User: The target is glutathione S-transferase from Tetracentron sinense: MAEVKVPVLVHNGKPIAESLVILDYIEDTWKENPILPENPYDRAMARFWGKFAEEKCLTEVWTAFCTEGHGQEKAVESAIETLRILDKQVKGKKFFGGETIGFLDLVVGWIPHWLTALEEVGGMKILDAETLPSLHEWADNVIQILMIKERLPPMEKVINYFQVAENTCFL

The starting minibinder is: MDDDSSDRRERRRRIFFLLFRLFMKSFFLLLLAELKSKDGDGDDDEITEELKRLARFLWSFFRR

Predicted structure:
């Protein structure tokens, strides 16, 4: 059985595990270019939307990917509804963080690339300019950032991964 | 026998999803490390190199 490993940061000889814990440690330790708002309420809401996106949006998209036939149409609609919440949050903004990327942009950074691959392999349309106009524009803004573009895995490899996963879901 | 086949499919589906989520979490940590390094005066490359090592490890694992 393959063992699933978690990210670990070793800093000053001390291990720090779990992605969100590592993020908090980095934010607290290196205070330059903060990715979370200074205002306490805004920080709470950023964390809330990040958790919502990771736990709900990603799960709904995966469910749609793993569902076939008429059931897929309903699963796609459910996934779109969760993303519509993010669409509202970015309306009128270049990024969720405003003029520059912030915490939520990082957490949902999978949408412009991995969601596109899931749509291709699964034969579904979720991120659409007609239904999710602000999020769609946001995705275009994100993939133009050189730092992000250089770090994205090649689309061909992501598609291949999901093609193998699709076989697992249906066969 | 049908239950066994369905259970194996569900376990594989869960493994693919867990690995996908693990890769996503590693990806945003990598982006954070780059963001902290790029605009910082007198950059601390230790964070960047540690997270790059993690990203390469997870990327290699993801390809399986």

Reply: Nothing here is measured in a lab: the structures and the effect of each mutation all come from prediction.

User: What does R13Y+L35D do?

Reply: It is predicted to diminish binding sharply, leaving no reliable pose. In the binder's first helix, R13 lies against target C66 and C169, while L35 grazes a mostly hydrophobic patch including target I101 and M147. A charge may be costly beside that patch, but either mutation could be responsible. The start remains the working design.

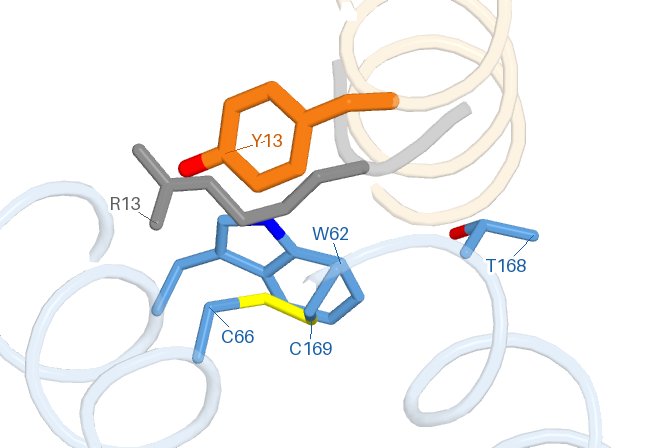
R13Y near target C66 and C169, with the old side chain gray, the new one orange and target residues blue. Each close-up shows one of several predicted models, with close polar atoms joined by dashes; the description keeps to bonds found in a majority of the models.

User: And F20M+L54Q?

Reply: Computed binding goes up, making this the working design. Flexible M20 keeps the phenylalanine's contacts with target L58, W62 and F162, though not W114 or L118. In the second helix, Q54 still touches target P7 and adds a hydrogen bond to the V8 backbone, which leucine's side chain cannot make. Either could supply the gain.

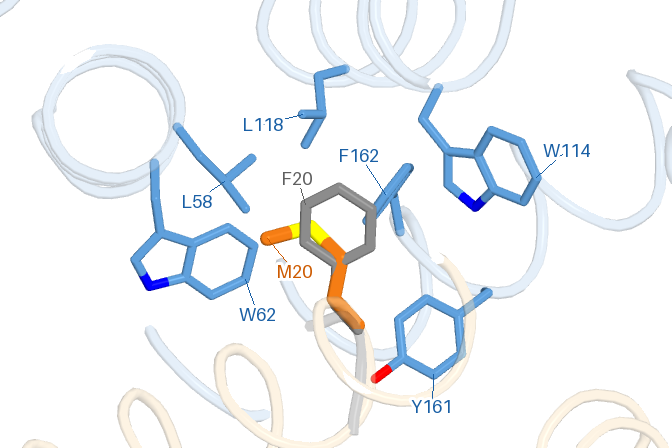
F20M among target L58, W62, W114 and F162.

User: What about M20Y+M24W+K36H?

Reply: Computed binding falls steeply, with no dependable pose, so all are discarded. Bulky rings may crowd the hydrophobic surface around target L58, W62 and W110, where both methionines sit. Histidine probably also forfeits binder K36's salt bridge to target E27.

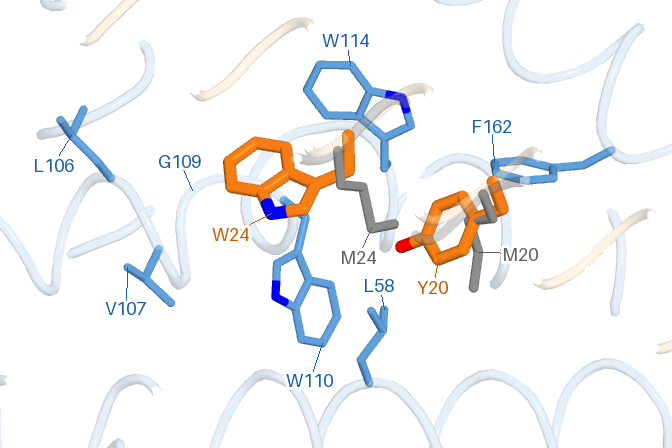
M20Y+M24W near target L58, W110, W114 and F162.

User: How does M24I+F62M fare?

Reply: Predicted binding is about level, and the working design stands. I24 keeps target W110 and W114 but loses L58, while M62 meets target Y161 as phenylalanine did. Both sites seem to accept another hydrophobic shape.

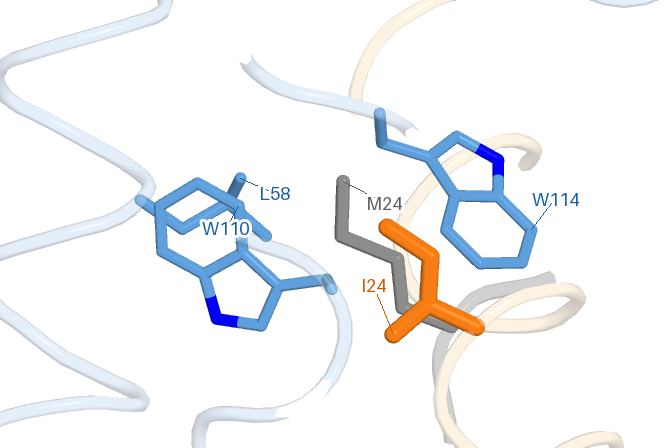
M24I beside target L58, W110 and W114.

User: What happens with E34W+L35F+F62I?

Reply: This is predicted to diminish binding and is dropped. W34 still lies against target M147 and R151 but cannot form glutamate's salt bridge to R151. F35 trades packing on target I101, L106 and M147 for a backbone hydrogen bond to N33, and I62 slips off target Y161. Any of these losses could matter.

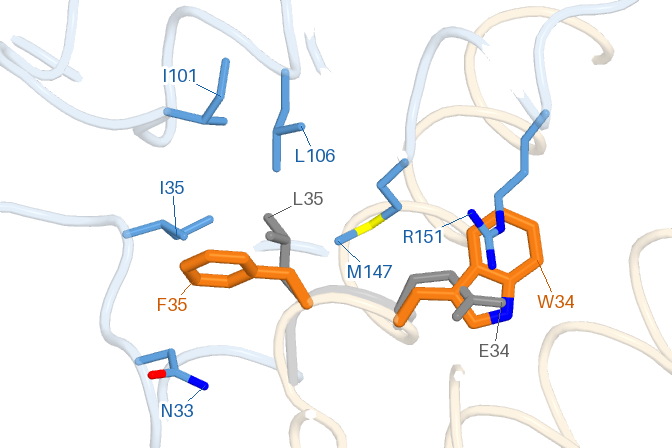
L35F+E34W near target N33, I101, M147 and R151.

User: And L22Q+K25R+D44I?

Reply: Together they are predicted to boost binding, and all enter the working design. Q22 exchanges packing along target V4 to P7 for a hydrogen bond to the V6 backbone. R25 retains the salt bridge to target E54 and adds a hydrogen bond to S19. I44 offers target W30 a nonpolar surface in place of a hydrogen bond. The credit cannot be divided.

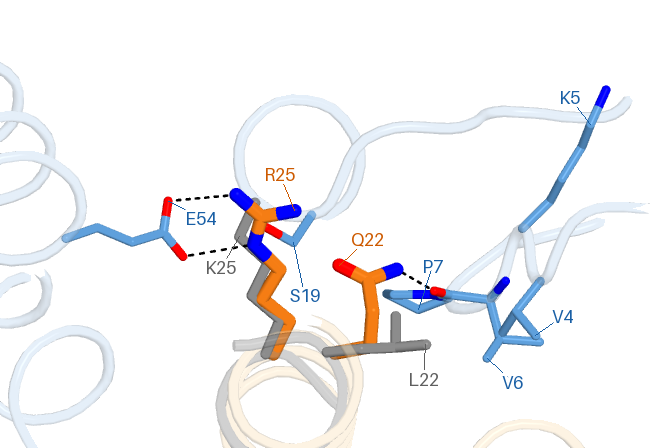
K25R+L22Q near target V6, P7, S19 and E54.

User: What does M24I+L31I give?

Reply: Computed binding rises, so both are kept. I24 holds target L58, W110 and W114, as methionine did. I31 keeps target L106, M147 and I148 and also reaches R151, while neighbouring binder F28 shifts toward target G109. Since M24I was part of a neutral pair earlier, L31I seems the likelier contributor, though the background differs.

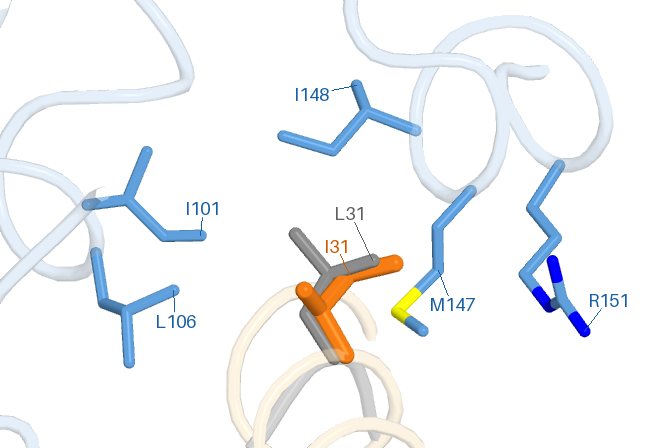
L31I against target L106, M147, I148 and R151.

User: What about F16A+L32A?

Reply: Predicted binding hardly moves, and neither is adopted. A16 keeps target W62 and the backbone hydrogen bond to Y161 but gives up V164, A165 and C169. A32 only grazes target L23, I26 and L106, which leucine packed against. The contacts don't explain why losing so much costs so little.

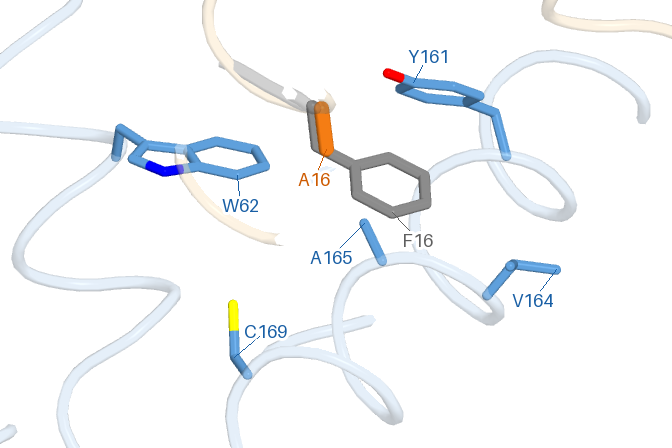
F16A beside target W62, Y161, V164 and A165.

User: And L35F+D41E+Q54D?

Reply: Computed binding stays about the same, as does the working design. This time F35 preserves leucine's contacts with target I101 and M147. Binder position 41, in the loop, has little contact either way. D54 loses the hydrogen bond to target V8, suggesting that bond is dispensable here.

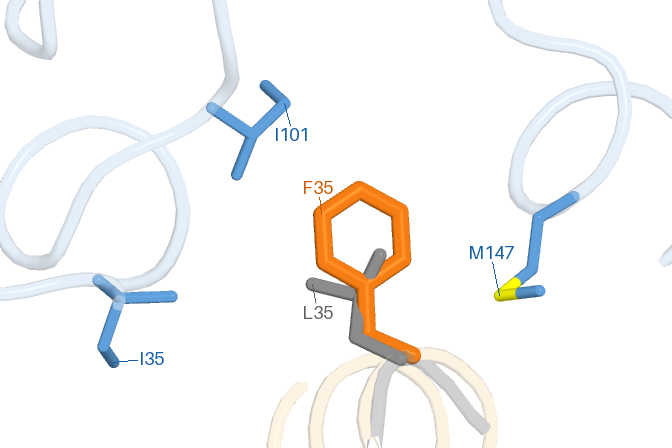
L35F near target I35, I101 and M147.

User: How does R12D+F17Q do?

Reply: No real change in binding is predicted, so the pair is set aside. D12 settles against target T168, which arginine only brushed. Q17 keeps target W62 but loses L58 and T59. New hydrogen bonds from binder R21 to target T59 and the E54 backbone may compensate.

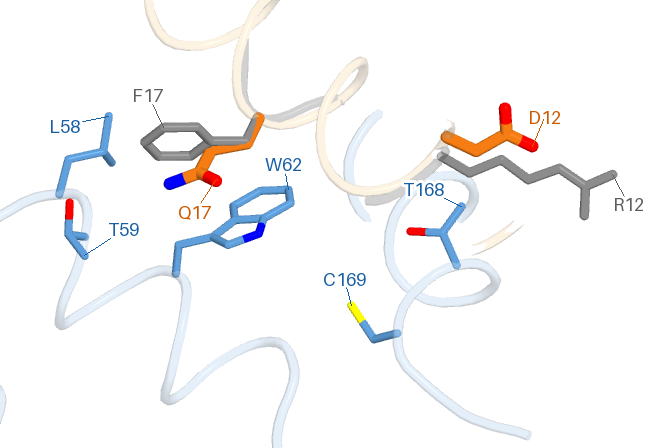
F17Q+R12D near target L58, T59, W62 and T168.

User: What about R13I+E34M+I47W?

Reply: Computed binding goes down, and the working design stays. I13 leaves target C66 for T168, keeping C169. W47 gives up target H11 and W30 and hydrogen-bonds to the V8 backbone. M34 loses the salt bridge to target R151. Both E34 replacements accompany a decline, which hints that the charge matters without isolating it.

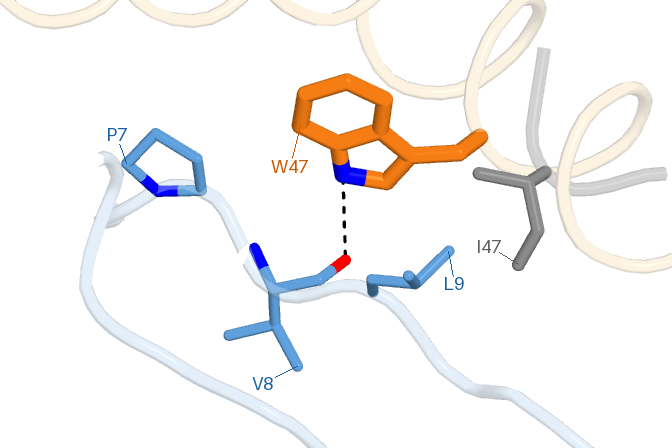
I47W near target P7, V8 and L9, with the old binder laid onto the new pose.

User: And R12A+R25E+F62M?

Reply: This combination is predicted to boost binding and becomes the working design. A12 only skims target T168 and C169, and M62 keeps target Y161. E25 retains target P7 and the hydrogen bond to S19, but replaces the salt bridge to E54 with a nearby like charge. That would normally be unfavorable, and the contacts don't account for the gain.

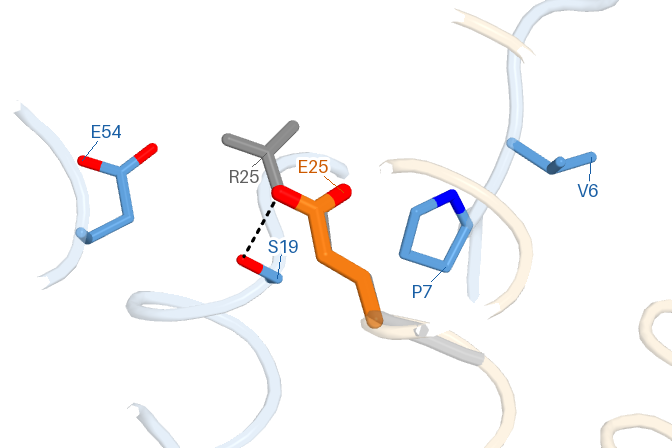
R25E near target P7, S19 and E54.

User: What does L19F+F23L+D41A do?

Reply: Predicted binding weakens, so none is carried forward. Binder positions 19 and 41 make only glancing contact before and after. The smaller L23 keeps target W114 but no longer reaches P153, a plausible though unproven source of the loss.

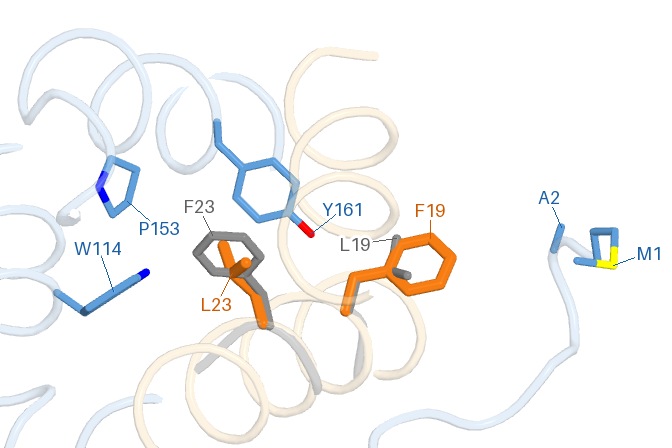
F23L+L19F near target W114, P153 and Y161.

User: How about F16A+F28Y?

Reply: Computed binding drops, and the working design is unchanged. A16 again sheds contacts along the target helix bearing V164 and A165. Y28 moves away from target G109 and W110 toward L23 and V107, hydrogen-bonding to S19. F16A was tolerated earlier, so the tyrosine is the stronger suspect, perhaps because its hydroxyl suits this largely nonpolar site poorly.

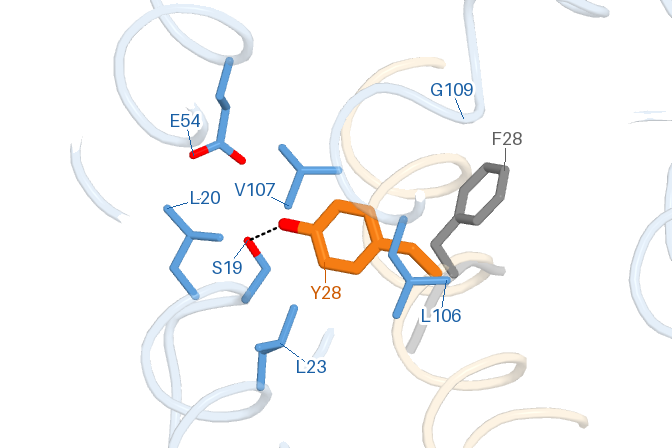
F28Y among target S19, L23, L106 and G109.

User: And F27Q+L32G+E50S?

Reply: Binding is predicted to hold roughly steady, and these are not kept. Q27 swaps packing on target W114, R151 and L152 for a hydrogen bond to the R151 backbone. G32 loses most of its contact around target L23 and I26, and S50 lets go of target V10. The new bond may offset part of this, but the tolerance is largely unexplained.

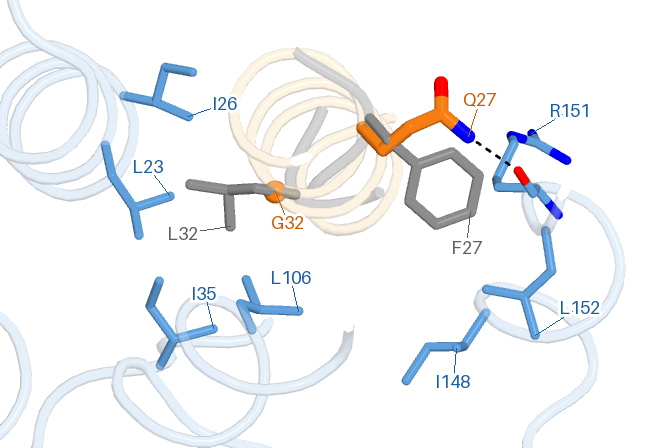
L32G+F27Q near target L23, I26, R151 and L152.

User: What about L32A+E50S+L58V?

Reply: Computed binding is essentially unchanged, so the working design stays. A32 again just grazes its target neighbours, S50 loses the hydrogen bond to the target V10 backbone, and V58 touches target V6 as leucine did. Binder L32 and E50 appear to contribute less than their contacts suggest.

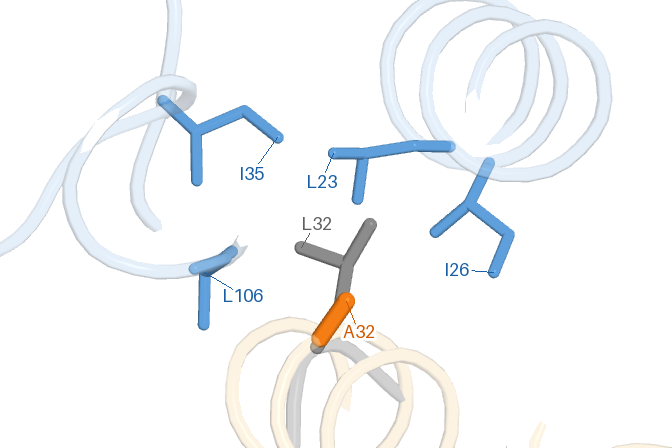
L32A near target L23, I26, I35 and L106.

User: Which design is best overall?

Reply: The working design, which carries R12A+F20M+L22Q+M24I+K25E+L31I+D44I+L54Q+F62M relative to the start. Its modelled interface is confident, and it is predicted to bind far better than the start.

Its sequence is: MDDDSSDRRERARRIFFLLMRQFIESFFLLILAELKSKDGDGDIDEITEELKRQARFLWSFMRR

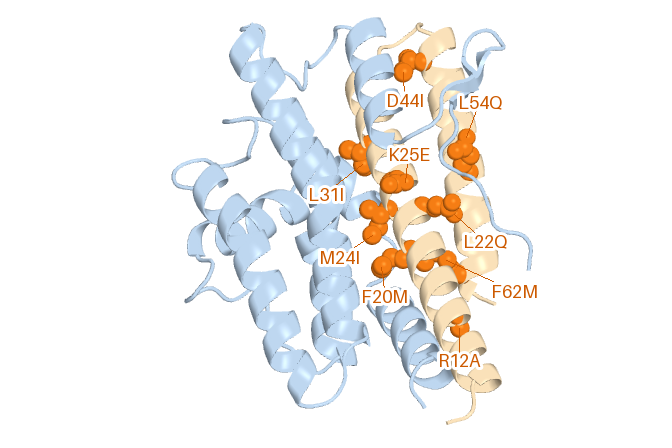
The final complex, with the target pale blue, the binder pale orange and the side chains that differ from the start as orange spheres.

User: What does this target want from a binder?

Reply: The predictions favor a long helix with a hydrophobic face, though each position is judged only alongside other mutations. Medium-sized binder side chains suit the middle: M20 against target L58, W62 and F162, isoleucine or methionine at 24 against W110 and W114, and I31 against L106, M147 and I148. Phenylalanine is favored at 23, by target W114 and P153, and at 28, by G109 and W110.

Around that core, they favor keeping binder R13 near target C66 and C169, E34 paired with target R151, and K36 paired with target E27. The better designs also have Q22 bonding to the target backbone, a hydrogen-bond partner for target S19 at 25, and nonpolar I44 against target W30. Binder positions 16, 17, 27, 32 and 50 tolerate smaller or polar residues in at least some combinations.

The changes to avoid are those found in designs with lower computed binding, especially bulky rings at 20 and 24 together, a charge at 35, tyrosine at 28, and removal of the charges at 13, 34 or 36.